Nanobody variants against the arginine repressor of Bifidobacterium longum

The target is the Bifidobacterium longum arginine repressor: MSETGPSLQRPATRAARLSAIEQALATHIITSQSQLSKILIDEGIAVTQATLSRDLDEMHAVKTRLKDGTVAYAVGRSVVASEGEDVGERGEAQMSRVLNGLVTSVAAAGNLVVVHTPSGAAQYVASVIDKQPIEGVLGTIAGDDTVMVICTNDDTAVSRSDWLLSLASK

The starting nanobody, numbered sequentially along its chain, is: EVQLVESGGGLVQPGGSLRLSCAASGFTLSFYTTSWVRQAPGKGLEWIGRIDFNGDTDYNPSLQSLVTISRDNSKNTLYLQMNSLRAEDTATYYCARYSPFLGAIDYWGQGTTVTVSS

The two are predicted to dock like this:
């Protein structure tokens, strides 16, 4: 469970449950439904084994081989990453290229990261940041030359500020 | 280049303790969630636990009382402390780095072998 900062709340719907399952498969090595169930319970989602098995079938979840030969559950893009290149590394490289060209400064303020861009570029930068879930980031708001990155707490904002600056710096 | 190098494995007596190290280079450890995973001979991978980029830890419930994950950001090094070791803890121990995006593991160490034997 989250320690001190806010987290996104999920409605008690099938769509939200499937999203939570997809996120859990993307953030953990999950080799059994029992393991997945425990992770979901820790996130406040109680599901029966029958429901979870049905959900995985409907999502077309498969067991796929990781780099070390381990077989773990995966869906969608996670399947591709498990079979070949690290999808996370591609996302970082793509984000780094955009940020390197467009970010002019980065600072943490409370639980926010303030990112400056040239005039007119903020929405594009924000869209790149929002394109994929980032651990510790709830979302962004863009003005004309400023992106506000909303983090779960102050410590997270410092860490993500440093990380974004490192990506912009190559 | 990004590298993870485990060390500190070896032979240890039952009931003993051991601390494994994972030296990270080519990236700043504290920006990423990292984990320890082990593989006993002839068995699959078993997740031990993780430490997230904020330093919060989460453990496999079956191992929670026996292990502690920590890191030293000034040395860019991840640690696994193991106590009350038993024969079933004999395994190769790996550290792994997660991408902040999709949560997929993007780098693995080569592993360090721990043998618990009298």
């Amino acid at each position: 469970m989250s320690e001190t900062g806010p987290s996104l709340q999920r409605p008690a719907t099938r769509a939200a449950r499937l999203s939570a399952i997809e996120q859990a498969l993307a953030t953990h090595i999950i080799t059994s439904q029992s393991q997945l169930s425990k992770i979901l319970i820790d996130e406040g989602i109680a599901v029966t084994q029958a429901t979870l098995s049905r959900d995985l079938d409907e999502m077309h979840a498969v067991k796929t081989r990781l780099k070390d030969g381990t077989v773990a559950y995966a869906v969608g893009r996670s399947v591709v990453a498990s079979e070949g290149e690290d999808v996370g590394e591609r996302g970082e490289a793509q984000m780094s290229r955009v940020l390197n060209g467009l970010v002019t400064s980065v600072a943490a303020a409370g639980n926010l990261v303030v990112v400056h861009t040239p005039s007119g570029a903020a929405q594009y930068v924000a869209s790149v940041i929002d394109k994929q879930p980032i651990e510790g980031v709830l979302g962004t708001i863009a003005g004309d030359d400023t992106v506000m990155v909303i983090c779960t707490n102050d410590d997270t904002a410092v860490s993500r500020s440093d990380w974004l600056l490192s990506l912009a710096s190559k | 280049e990004v590298q993870l190098v485990e060390s500190g494995g070896g032979l240890v007596q039952p009931g003993g303790s051991l601390r494994l190290s994972c030296a990270a280079s080519g990236f700043t450890l504290s920006f990423y969630t990292t984990s320890w995973v082990r593989q006993a001979p002839g068995k699959g991978l078993e997740w031990i636990g993780r430490i997230d980029f904020n330093g919060d830890t989460d453990y496999n419930p079956s191992l929670q009382s026996l292990v502690t994950i920590s890191r030293d950001n000034s040395k860019n090094t991840l640690y696994l402390q193991m106590n009350s070791l038993r024969a079933e803890d004999t395994a190769t121990y790996y550290c792994a780095r997660y991408s902040p995006f999709l949560g997929a593991i993007d780098y693995w160490g080569q592993g360090t072998t721990v043998t618990v034997s009298s």

Every structure and binding outcome described here comes from computational prediction, not from measurement.

Trial 1. R50T/I105L is predicted to be harmful, so the starting nanobody remains the template, the best design so far. The mutations remove a positive charge from CDR2 and shift the branch point of an aliphatic side chain in CDR3. Neither design has a reliable placement on the target, so contacts cannot explain the loss.

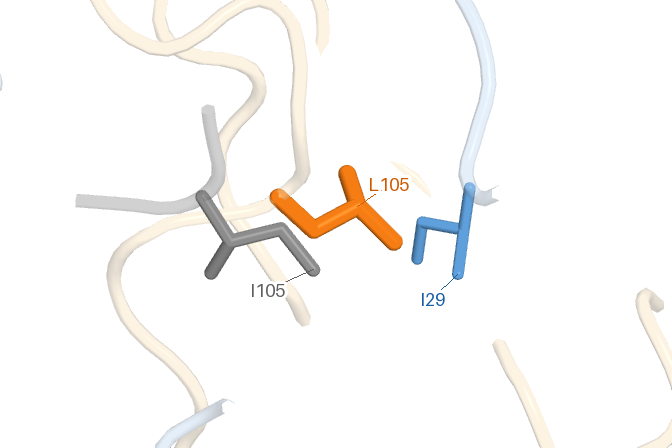
I105L is shown with target I29, with the old side chain in gray, the new one in orange and the target in blue. Dashes in these pictures mark polar contacts in a single prediction; the text goes by what most predictions agree on, which may be fewer bonds.

Trial 2. With T33R/G103N, computed binding goes down. A small CDR1 residue becomes long and cationic, and a CDR3 glycine acquires an amide side chain. Added bulk or reduced backbone freedom could be responsible, but the binding mode is too uncertain to tell.

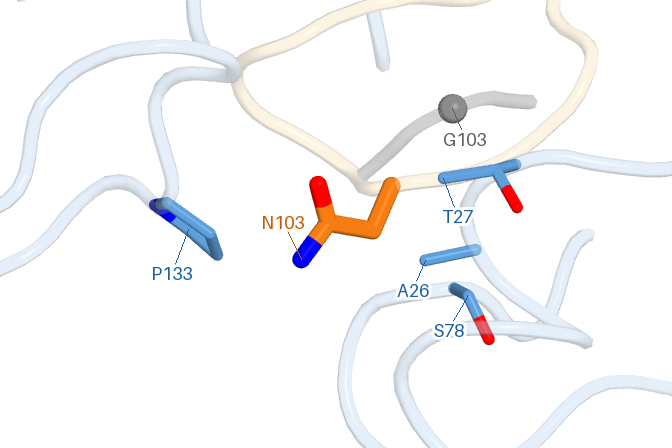
G103N is shown with target A26, T27, S78 and P133.

Trial 3. N54E/L102N has lower predicted affinity than the template. CDR2 gains a negative charge, while CDR3 exchanges leucine for a polar residue of similar size. An amide costs more to bury than a hydrocarbon, although no dependable model shows whether this position is buried.

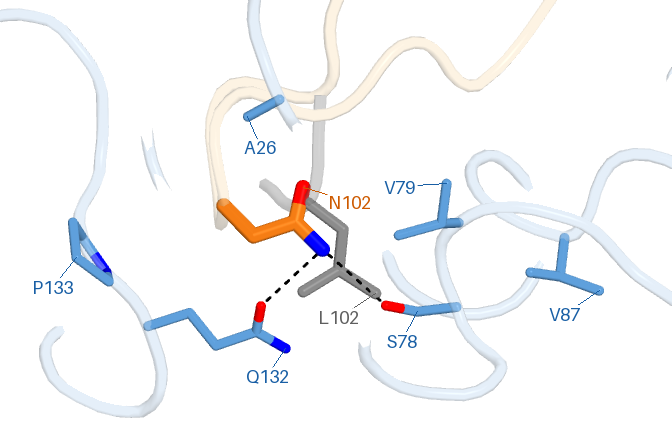
L102N appears with target residues including A26, V87, Q132 and P133.

Trial 4. The pair N54D/P100V is predicted to be harmful. It turns a CDR2 amide into a carboxylate and frees the CDR3 backbone from a proline ring. With the complex still poorly defined, the loss cannot be assigned to either mutation.

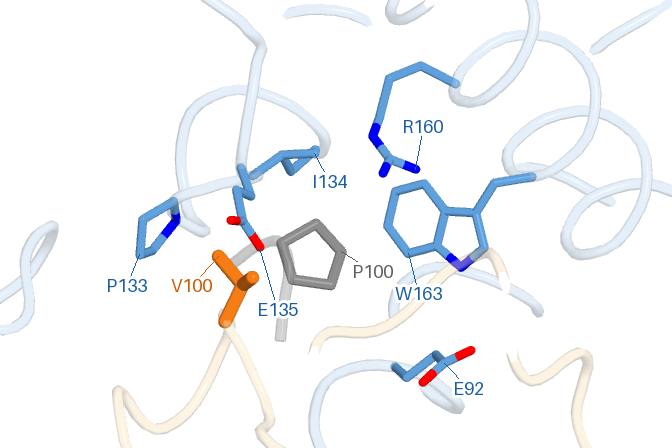
P100V is drawn with target E92, P133, I134, E135, R160 and W163.

Trial 5. Computed binding goes down with L102Q/I105L. Both mutations lie in CDR3, and their contacts are unresolved. An amide at 102 and leucine at 105 have now each appeared in two weaker variants, but always alongside another change.

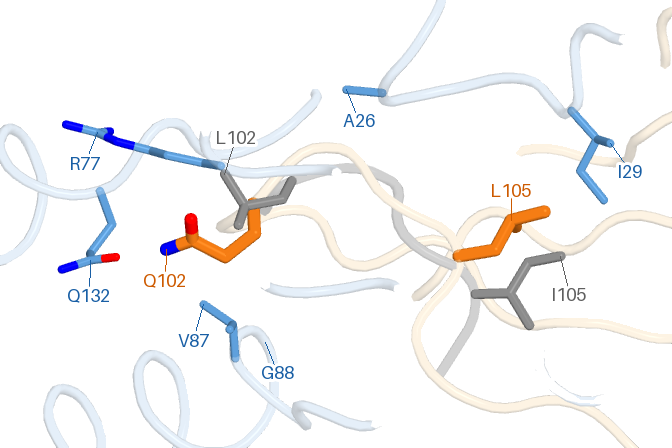
L102Q/I105L is shown with target A26, I29, R77, V87, G88 and Q132.

Trial 6. D56N/Y98R/L102G/A104P is predicted to be harmless, leaving computed binding about level, and the template stays. The set removes a CDR2 acid and gives CDR3 a positive charge, a flexible glycine and a rigid proline. No trustworthy pose emerges, and the individual effects may be small or may cancel.

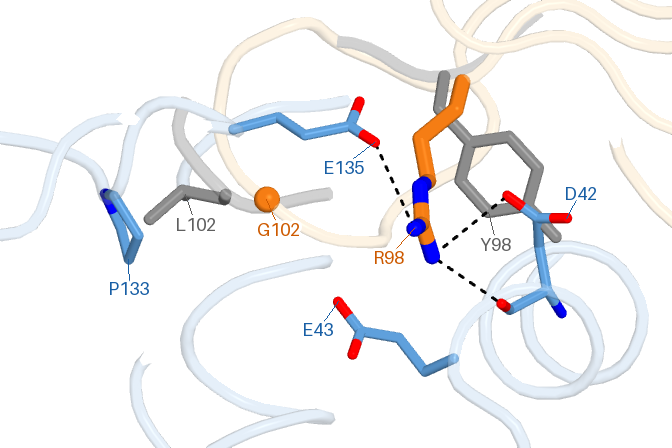
Y98R and L102G appear with target D42, E43, P133 and E135, with the old binder laid onto the new pose.

Trial 7. For F31V/Y98L, predicted affinity is lower. Aromatic residues in CDR1 and CDR3 give way to smaller aliphatic ones. Losing broad packing surfaces is a plausible cost, though this is inferred from chemistry alone.

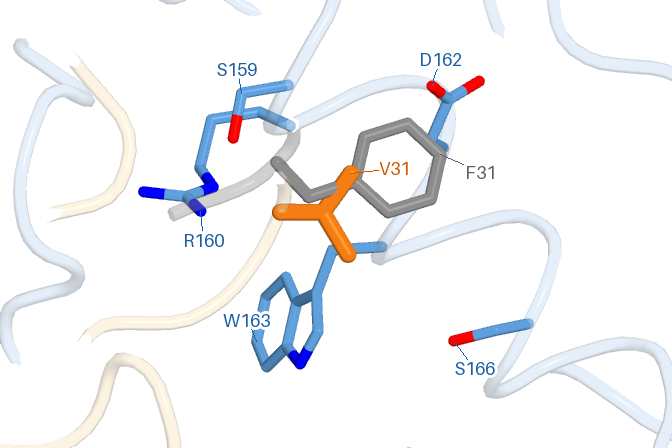
F31V is drawn with target S159, R160, D162, W163 and S166.

Trial 8. D52R/F53H brings computed binding down. Within CDR2, one charge is reversed and the neighboring phenyl ring becomes a smaller, more polar imidazole. The models do not settle what either residue touches.

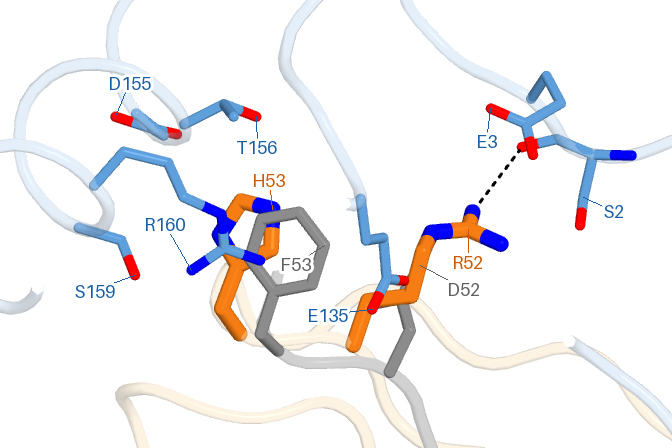
D52R/F53H is shown with target residues including E3, E135, T156 and R160.

Trial 9. The set F31H/Y32H/Y98E/L102G is predicted to be harmful. It strips hydrophobic surface from both CDR1 and CDR3. That may leave less to bury against the target, but there is no firm pose to support the idea.

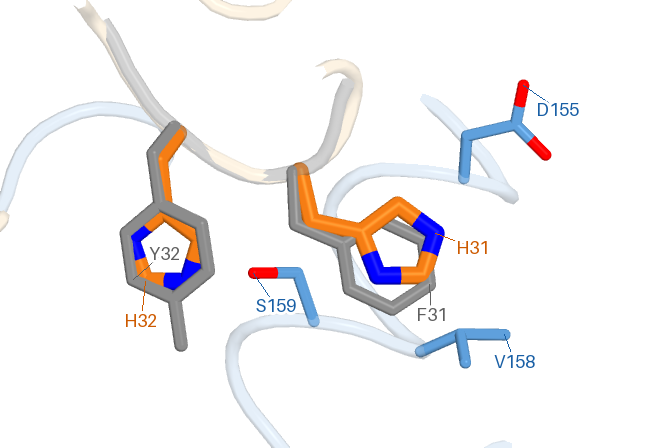
F31H and Y32H appear with target D155, V158 and S159, with the old binder superimposed on the new pose.

Trial 10. With T33N/L102I, predicted affinity is slightly lower. An amide replaces the hydroxyl-bearing side chain in CDR1, and the CDR3 leucine becomes its beta-branched isomer. The nanobody's placement remains uncertain, leaving this small decline unexplained.

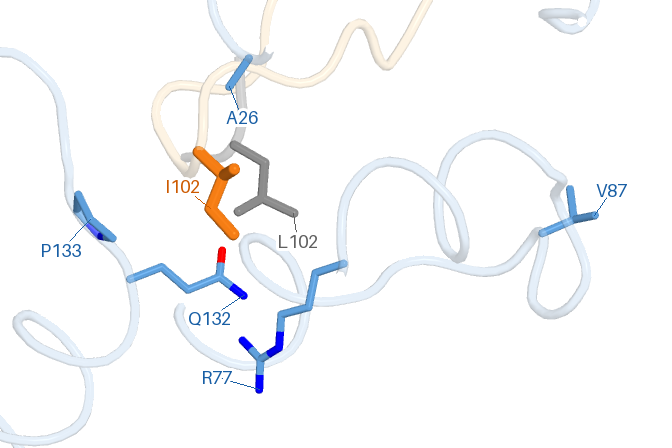
L102I is drawn with target A26, R77, V87, Q132 and P133.

Trial 11. N54Y/S99T/G103F/I105F lowers computed binding. Aromatic rings enter CDR2 and CDR3, one of them in place of glycine, and position 99 gains a methyl group. No contacts can be assigned, but added aromatic surface is apparently not enough in itself.

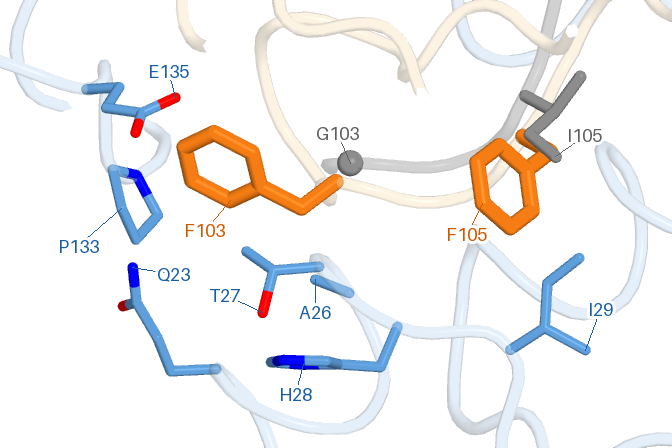
G103F and I105F are shown with target residues including A26, T27, I29 and P133.

Trial 12. L102I/A104P is predicted to be slightly helpful and becomes the template. Contacts, unresolved before, can now be read: in CDR3, I102 rests against target T27 and P133, while P104 grazes target A26. Isoleucine suits the nonpolar faces of threonine and proline, and P104 may stiffen the loop. Each mutation has appeared with other partners without a gain, in trials 10 and 6 respectively, so the credit belongs to the pair.

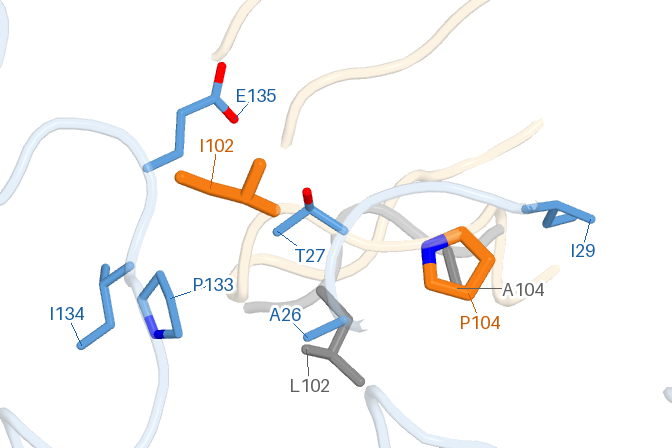
L102I/A104P appears with target A26, T27, I29 and P133 to E135, with the old binder laid onto the new pose.

Trial 13. With P100V/P104E, computed binding goes up slightly, and both CDR3 mutations are carried forward. Like the proline before it, V100 forms a main-chain hydrogen bond with the backbone of target E135 and lies against target W163, but it also reaches target E92. E104 gives up the light touch on target A26 and finds no stable partner, while the nanobody's F101 loses contact with target W163. Valine's wider packing may outweigh these losses. Any such benefit seems to depend on context, since P100V is also part of the weaker variant in trial 4.

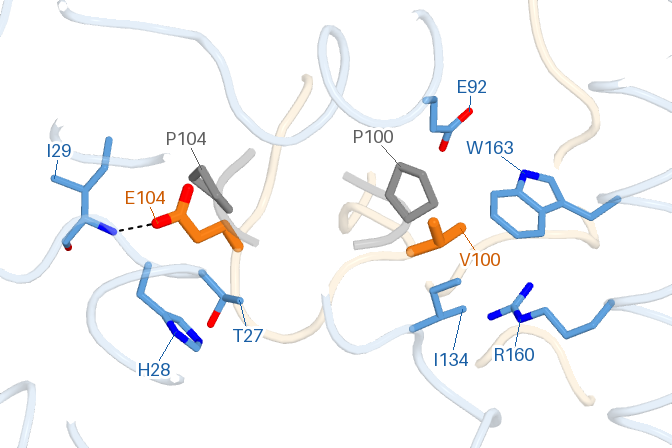
P100V/P104E is drawn with target residues including T27, E92, I134 and W163.

Trial 14. Y32H/D52K/N54E/E104P gives far higher predicted affinity and becomes the template. In CDR1, Y32 packs against target E92 and hydrogen-bonds to it, whereas H32 only brushes it. In CDR2, D52 marginally contacts target E135, and K52 instead skims target T4. Position 54 trades a hydrogen bond to target T156 for packing against target D155. The restored P104 lightly touches target T27, where E104 has no steady contact. Elsewhere, the nanobody's F31 gains packing with target S166, and its Y107 gains a hydrogen bond to target D86. The mutated residues' own contacts hardly explain so large a gain. Removing an acid near target E135 may relieve repulsion, and proline may steady CDR3, but no mutation is tested alone.

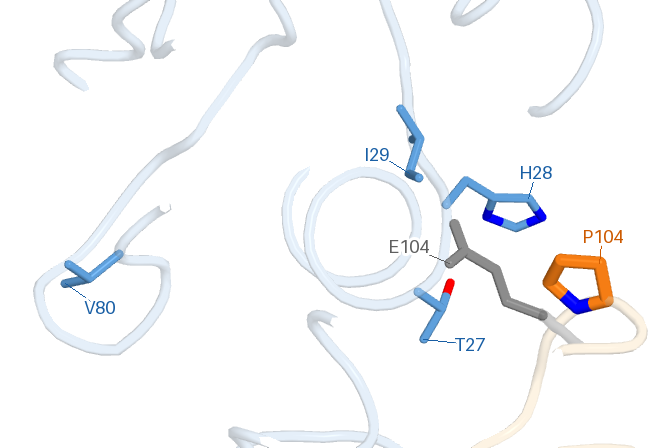
E104P is shown with target T27, H28, I29 and V80.

Trial 15. F31V/F53Q sends computed binding sharply down, and the template is kept. In the template, F31 of CDR1 lies against target D162, W163 and S166 and makes a backbone hydrogen bond to target R160. F53 of CDR2 spans target loop residues E135 and G136 and helix residues T156, S159 and R160. With valine and glutamine in their places, the nanobody no longer has a well-defined pose. The rings probably supply packing that smaller or more polar side chains cannot, although their separate shares are unknown.

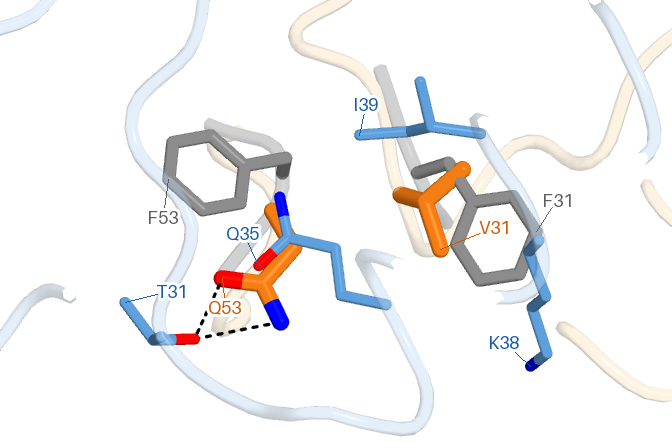
F31V/F53Q appears with target T31, Q35, K38 and I39, with the old binder superimposed on the new pose.

The best design overall comes from trial 14 and differs from the start by Y32H/D52K/N54E/P100V/L102I/A104P. Its predicted affinity is far higher than that of the start, and its interface is modelled with moderate confidence.

Its sequence is: EVQLVESGGGLVQPGGSLRLSCAASGFTLSFHTTSWVRQAPGKGLEWIGRIKFEGDTDYNPSLQSLVTISRDNSKNTLYLQMNSLRAEDTATYYCARYSVFIGPIDYWGQGTTVTVSS

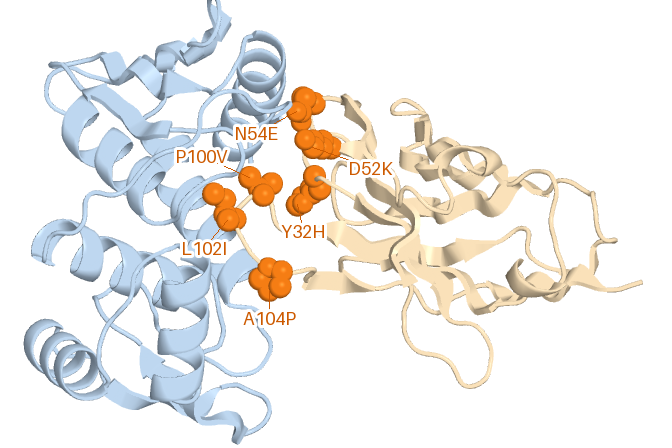
The whole final complex is shown with the target in pale blue, the binder in pale orange and the side chains that differ from the start as orange spheres.

The predictions favor a binder that pairs its CDR3 backbone with the target's Q132 to G136 loop and covers the adjoining helices with hydrophobic side chains. Beta-branched aliphatic residues suit positions 100 and 102, whose backbones hydrogen-bond to target E135 and P133 respectively. Between them, the aromatic F101 bridges that loop and the target helix from G88 to M95. Phenylalanines at 31 and 53 cover the helix bearing target R160.

Polar contacts complete the modelled interface, with hydrogen bonds from T33 to target E135 and from Y107 to target D86, and a salt bridge from R97 to target E89. Positions 97, 101 and 107 are never varied, so their roles rest on the structure alone, and H32, K52, E54 and P104 are favored only as a group. On the evidence of combined mutations, the predictions argue against giving up the phenylalanines at 31 and 53, replacing T33, putting an amide at 102, enlarging G103 or exchanging I105.